Designing a minibinder for a Devosia YciI family protein

The surface this binder covers on its target, a YciI family protein from Devosia sp., is a largely nonpolar patch. It runs along a methionine-rich helix and across to a short neighboring helix, a strand and a loop. The binder, 63 residues long, meets it with its first two helices. All structures and outcomes here are a computer model's expectations, not measurements, and real binding may differ.

Target sequence: MKFMLMLYADEKAGAAISPEDMAGFMGQLMAYQETLQKAGAFVSTAGLLPTTTAKTISNADGNLQVHDGPYADTREQFGGYFMIEAPDINEAIRLAALCPAASWGKIEIRTFA

Starting binder sequence: SDEELERIAKPFVDELVKFGVNDPEEVAEMAGAFVASYLLYSGVSDFDPEHLYEIAYRVFEAQ

This is the structural model for those sequences.
């Protein structure tokens, strides 16, 4: 079964970190990817740029609307993901708990259809 | 300034090398993208991506 691990964190807290600290966080996520690969659970990952770069669109009845920013107004912002392969939700939870981002913010686990 | 950008880029270059990325063009592309992300999260958007690539390449070659 495939699951999306959606990584949420406070962008304001991120704006204050040093390049050294940010590079360290990136290193921890690269190590997490290796853990998933060794377990045969890794599918894909990507980081996202800040929500200030986001656009939200709708096109009901040909009436295109384009708005700056993310659709969801959240206290913590969606900043990246891991897509994983696991036999069930319990294994997906175990793998998500190993992610360093679970201690920096929250991880939402979604199951693919 | 180039000196400021080099100082920002160095920890990203160092982390990539530590993780085993050793191709200069790959390091420059990846570290340049990390610097761009860092600047955007810090509220800075008036940079040239090609300039960040060149900065990261220079930082890697200086090691």
């Amino acid at each position: 079964m495939k699951f999306m691990l959606m990584l949420y964190a406070d962008e304001k807290a991120g704006a204050a970190i040093s390049p050294e600290d940010m590079a360290g966080f990136m290193g921890q996520l690269m190590a997490y990817q290796e853990t998933l690969q060794k377990a045969g659970a890794f599918v894909s990952t990507a980081g996202l740029l800040p929500t200030t770069t986001a656009k939200t669109i709708s096109n009901a009845d040909g009436n295109l609307q384009v708005h700056d920013g993310p659709y969801a107004d959240t206290r913590e912002q969606f900043g990246g993901y891991f897509m994983i392969e696991a036999p069930d939700i319990n294994e997906a939870i175990r793998l998500a708990a190993l992610c360093p981002a679970a201690s920096w913010g929250k991880i939402e686990i979604r199951t693919f259809a | 300034s180039d000196e400021e950008l080099e100082r920002i880029a160095k920890p990203f270059v160092d982390e990539l090398v530590k993780f085993g990325v050793n191709d200069p063009e790959e390091v420059a592309e990846m570290a340049g993208a990390f610097v761009a992300s860092y600047l955007l999260y810090s509220g800075v958007s008036d940079f040239d991506p090609e300039h960040l690539y060149e900065i990261a390449y220079r930082v890697f070659e200086a090691q």

Mutations are always in the binder. Each trial is compared with the parent sequence, meaning the best design up to that point.

1. What happens when A33F, F34M and Y38H are made together in the second helix? The variant outperforms the starting design in silico and becomes the parent sequence. A33 has no stable contact, whereas the F33 ring lies against target G47, L48 and L49. M34 keeps target M26 and adds M22, while H38 keeps P19 and gives up M22. Binder L40 gains target T53, and binder Y41 gains target G14 but loses L49 and a hydrogen bond to the L48 backbone. Wider nonpolar coverage may explain the gain, though no single mutation can be credited.

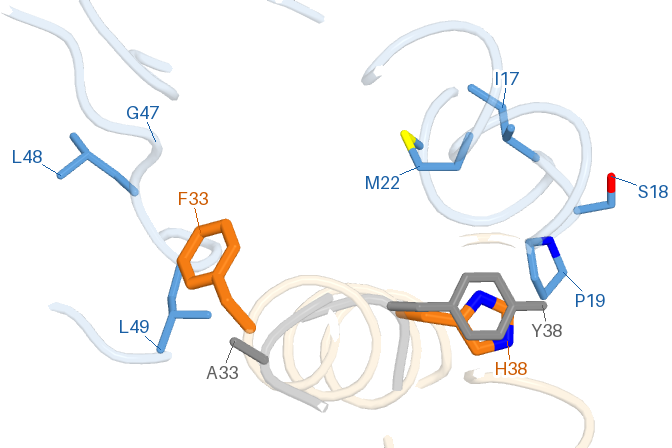
Y38H and A33F near target P19, M22 and G47 to L49, with old side chains in gray, new ones in orange and target residues in blue. These views use one predicted model apiece and draw its polar contacts as dashes; some don't hold up in repeat predictions, and the text doesn't count them.

2. How does the binder fare with L16Y, F19S and S37W? It is far less likely to bind, by the model. Y16 touches target M26 and M30 as leucine does, but S19 keeps only M30, losing A31 and E34. S37 just grazes target L49 and P50; W37 contacts both, plus G14 and M22, and hydrogen-bonds to the L48 backbone. Meanwhile binder I8 loses target P19 and binder Y41 loses target G14, so the bulky tryptophan may win its contacts at others' expense.

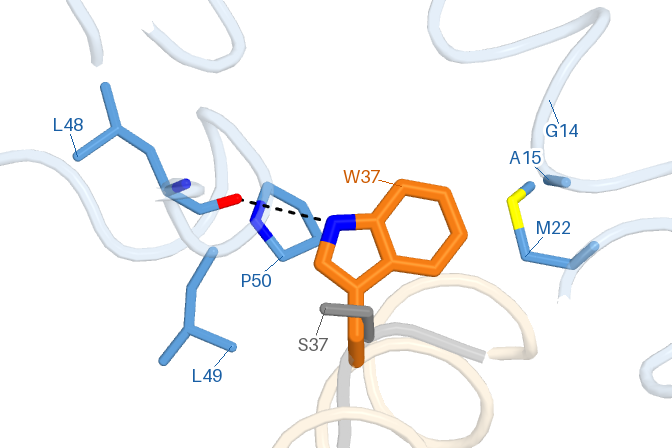
S37W beside target G14, M22, L48, L49 and P50.

3. What do F12W and L40V do? They are predicted to impair binding severely, and the model cannot place the binder reliably. In the parent sequence, F12 sits among target P19, M22, A23 and M26, and L40 covers target L49, P50 and T53. Tryptophan may be too large for the first site, or valine too short for the second.

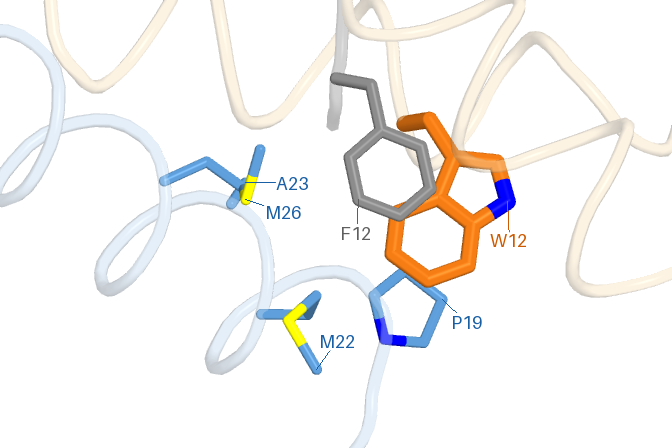
F12W with target P19, M22, A23 and M26.

4. What is the effect of F19V with F33N? The pair is predicted to be deleterious. V19 retains target M30 but no longer reaches A31 or E34. N33 only brushes target L49, where phenylalanine spans G47 to L49. The binder's own M30 gains contact with target M30, but this apparently does not make up for replacing the rings with smaller side chains.

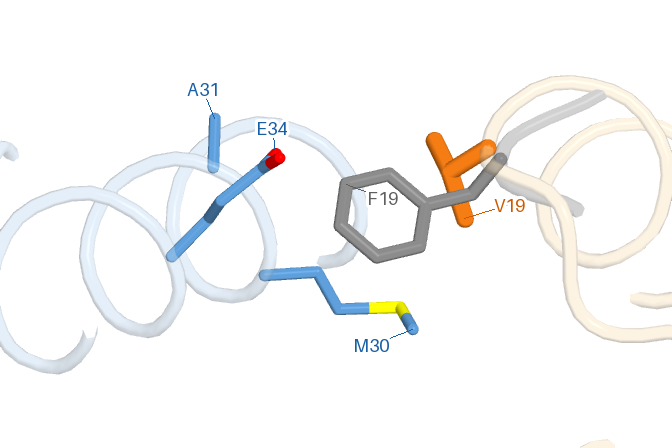
F19V next to target M30, A31 and E34.

5. How do I8V, P11Y and F19I affect the first helix's fit? This variant underperforms badly in silico, with no dependable placement on the target. In the parent sequence, binder I8 and P11 meet target P19, with P11 also touching E20, while binder F19 lies farther along at target M30, A31 and E34. Both ends of the contact strip change at once, so the cause cannot be singled out.

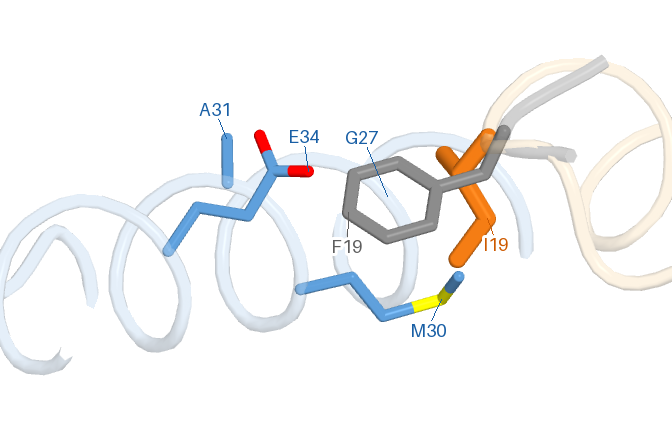
F19I, laid onto the earlier design's pose, with target G27, M30, A31 and E34.

6. What follows from E15Y and L16M? Binding becomes much less likely, by the model, and the binder's position is uncertain. Binder E15 normally lies along target A23, M26 and G27, and L16 against M26 and M30. Alanine and glycine let a partner helix approach closely, so a rigid tyrosine ring may be hard to accommodate, though the methionine could also contribute.

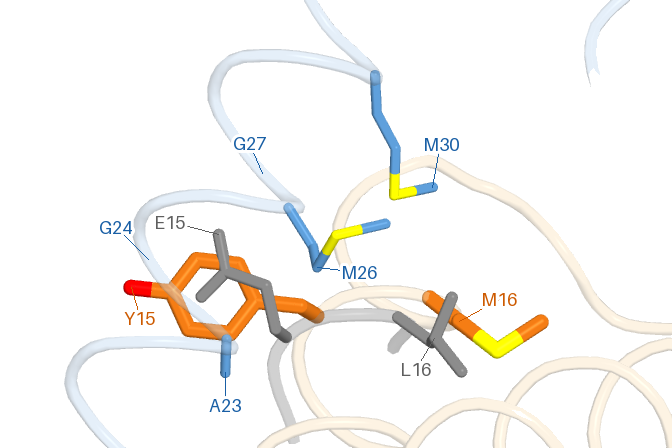
E15Y and L16M facing target A23, M26, G27 and M30.

7. What about F19Y, S37E and L40I? Together they are predicted to impair binding. Y19 keeps target M30 and A31, trades E34 for G27, and hydrogen-bonds to the G27 backbone. I40 has the same partners as leucine. E37 rests against target P50, putting a charge beside a nonpolar loop, which may cost more than the new hydrogen bond returns.

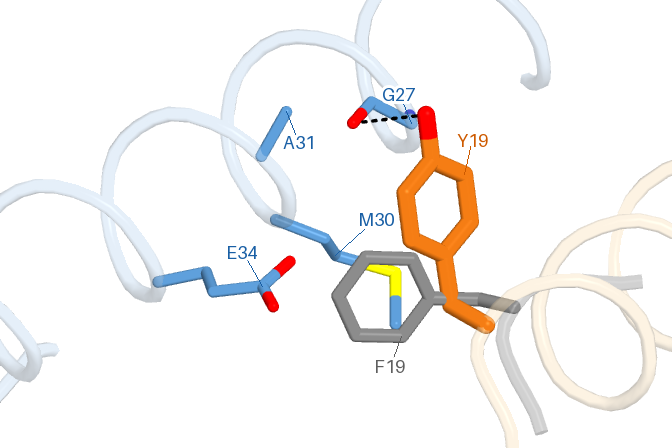
F19Y with target G27, M30, A31 and E34.

8. Does Y57R, in the third helix, make a difference? It is predicted to be neutral, and the parent sequence stays as it is. Neither tyrosine nor arginine makes lasting contact with the target, which probably explains the indifference. Binder I8 loses its contact with target P19 at no evident cost.

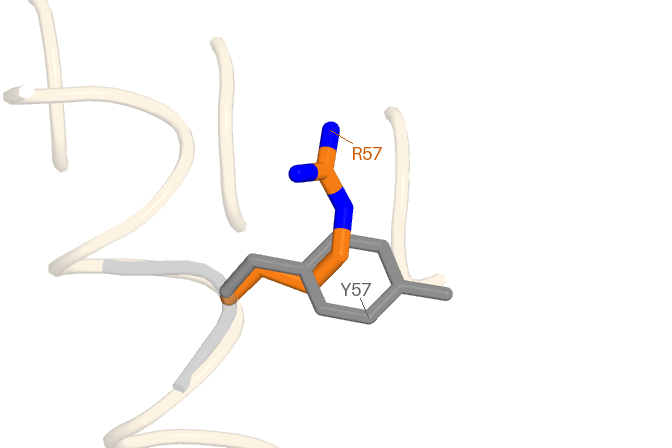
Y57R, with no target residue near enough to be drawn.

9. What comes of pairing F19H with S42K? The pair is predicted to improve binding, and both mutations are carried forward. H19 stays on target M30 and exchanges A31 and E34 for G27, offering a smaller, more polar ring at the edge of the patch. S42 has no stable partner, but K42 hydrogen-bonds to the backbone of target A15. Lysine's long reach suits an exposed backbone carbonyl, although either mutation could be responsible for the gain.

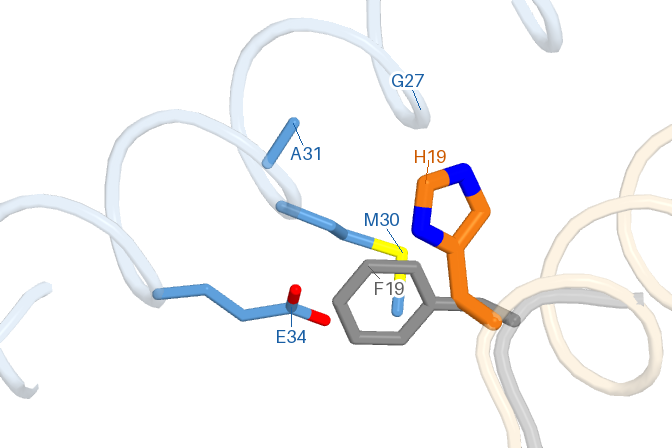
F19H with target G27, M30, A31 and E34.

10. What does L16F do on its own? It underperforms the parent sequence in silico. F16 touches target M26 and M30 just as L16 does, while binder M34 loses target M22. The contacts explain little here, but leucine may fit between the methionines better than a wider, flat ring.

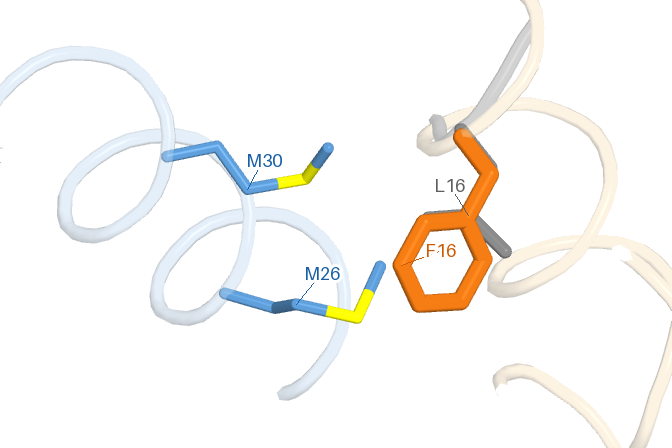
L16F beside target M26 and M30.

11. How does the interface respond to F12M and E15S? The combination is predicted to be strongly deleterious. M12 keeps target P19 and A23 but loses M22 and M26. S15 touches target A23 and hydrogen-bonds to the backbone at A23 and G24, but gives up M26 and G27. Both mutations withdraw from target M26, suggesting that these hydrogen bonds are a poor exchange for buried nonpolar surface.

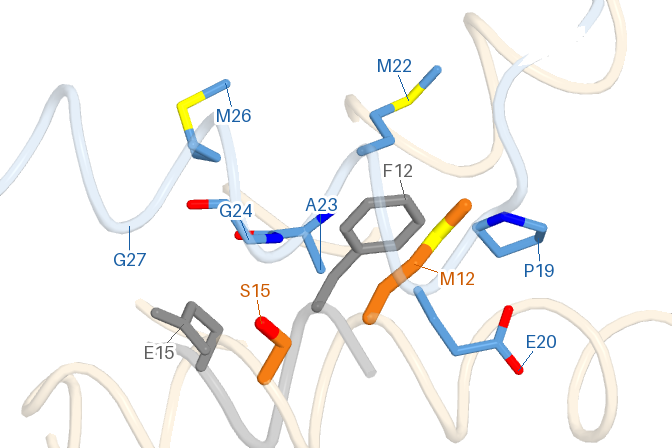
F12M and E15S along the target helix from P19 to G27.

12. What happens when E15Y and L16M are joined by S37G? The variant falls far below the parent sequence in silico, and no trustworthy complex emerges. Glycine removes a serine that only skims target L49 and P50, and may loosen the binder's helix. The other two mutations, facing target A23 to M30, give a similar result in trial 6, so they are the likelier cause.

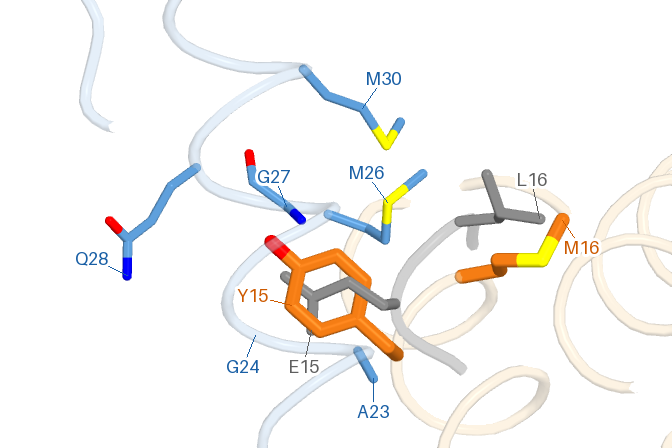
E15Y and L16M near target A23, M26, G27 and M30.

13. What if M34F restores the starting residue? The reversion is predicted to impair binding. M34 touches target M22 and M26, whereas F34 touches only M26. A flexible methionine may mold to this surface better than a rigid ring, which suggests that F34M contributes to the gain in trial 1.

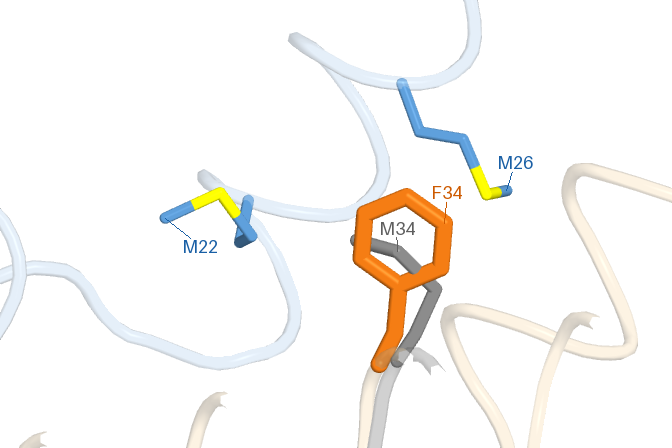
M34F with target M22 and M26.

14. How do P11M, L40Q and K42M fare? They make the design much less likely to bind, by the model. M11 keeps proline's contacts with target P19 and E20, but binder F12 loses P19. Polar Q40 holds only target P50, letting go of L49 and T53. M42, lacking lysine's amino group, cannot make the hydrogen bond to target A15. The losses on either side of the second helix's end probably add up.

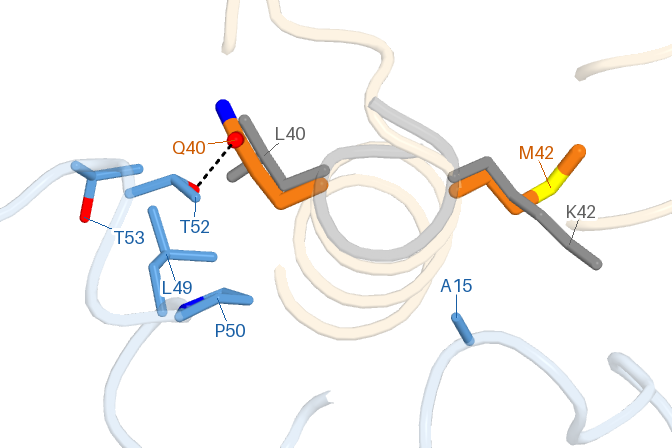
L40Q and K42M near target A15, L49, P50 and T53.

15. What is the result of F33L with L40F? The design underperforms in silico. L33 makes no lasting contact where phenylalanine covers target G47 to L49. F40 keeps leucine's partners, target L49, P50 and T53, and binder M34 loses target M22. Either the uncovered strand or the added bulk at position 40 could be the cause.

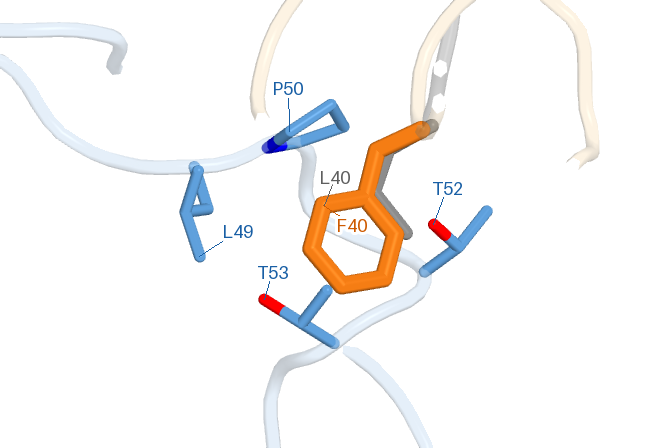
L40F beside target L49, P50, T52 and T53.

16. What does Y41L change? It is predicted to be beneficial and enters the parent sequence. L41 touches the same target residues as tyrosine, E11, G14, A15 and P50, so the contacts alone do not explain the gain. A compact, hydroxyl-free side chain may sit more easily between the short helix and the loop. Binder M34 loses target M22 here too, so that contact appears dispensable.

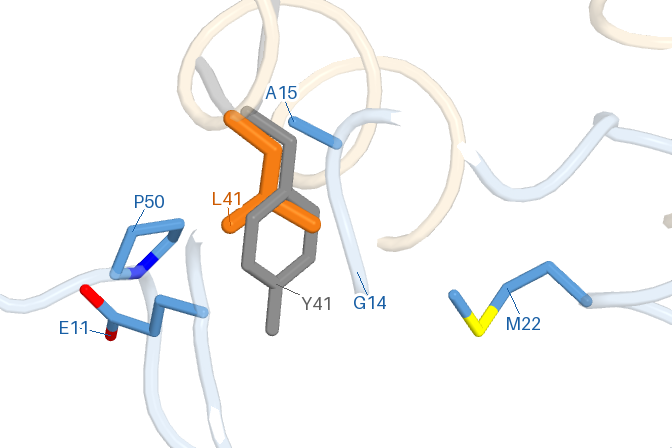
Y41L among target E11, G14, A15 and P50.

17. How do E15R and F33I perform? The model rates this variant less likely to bind. R15 lies along target A23, M26 and G27 as glutamate does, but with the opposite charge. I33 only grazes target L49, leaving G47 and L48 uncovered. The charge reversal, the lost coverage or isoleucine's branching close to the helix backbone might each contribute.

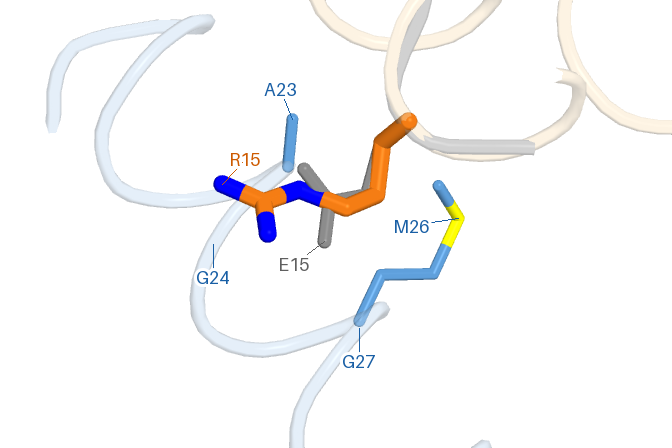
E15R with target A23, G24, M26 and G27.

18. What do L40Q and L41A do together? They are predicted to impair binding greatly. Q40 keeps target P50 and T53 but loses L49. A41 retains only target A15, no longer reaching E11, G14 or P50. Making one leucine polar and shortening the other probably removes much of the nonpolar cover around target P50.

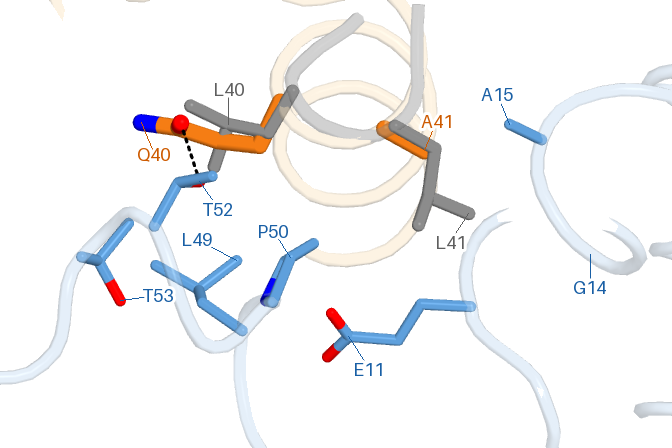
L40Q and L41A near target E11, G14, A15, L49, P50 and T53.

19. What does F33L do alone? It is predicted to be neutral, so F33 stays. L33 makes only glancing contact with target L49, so the ring's coverage of G47 to L49 seems to matter less than its extent suggests. This points toward L40F as the liability in trial 15, although the parent sequence now differs at position 41.

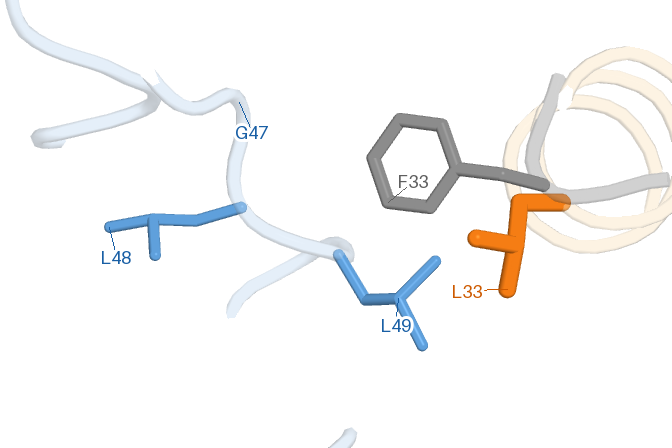
F33L beside target G47, L48 and L49.

The best design overall comes from trial 16 and carries F19H, A33F, F34M, Y38H, Y41L and S42K. It far outperforms the starting design in silico, and its interface is modelled with confidence.

Final binder sequence: SDEELERIAKPFVDELVKHGVNDPEEVAEMAGFMVASHLLLKGVSDFDPEHLYEIAYRVFEAQ

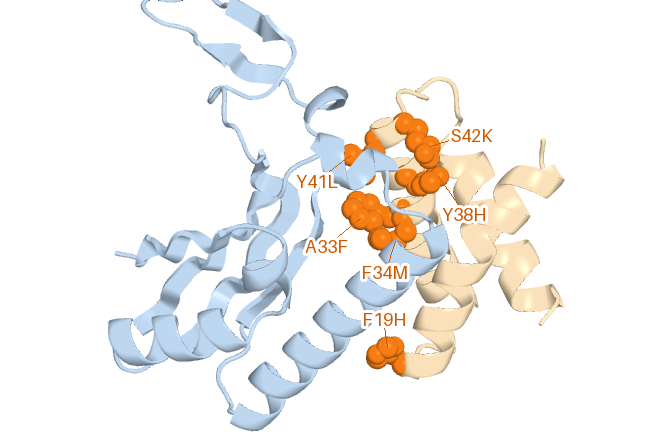
The whole final complex, with the target in pale blue, the binder in pale orange and the side chains that differ from the start as orange spheres.

What does this target want from a binder? The predictions favor well-fitted nonpolar side chains in two areas. Along the target helix from P19 to M30, they favor binder F12 and L16, flanked by I8, P11 and E15, with flexible M34 against target M26 and H38 at target P19. Leucine at 16 and methionine at 34 each beat phenylalanine directly, while the support for the others comes from combined mutations. Around target P50, they favor leucine at both 40 and 41, the first covering target L49 and T53 and the second E11, G14 and A15.

At the rim, the favored design has H19 and K42, introduced together and hydrogen-bonding to the backbone of target G27 and A15, respectively. Binder position 33 accepts phenylalanine or leucine, and position 57 tolerates arginine away from the interface.

The predictions argue against extra aromatic bulk at 12, 15, 16 or 37, a polar residue at 40, and shrinking 41 to alanine, though most of these appear only alongside other mutations. They also caution against adding a hydrogen bond at the expense of nonpolar fit.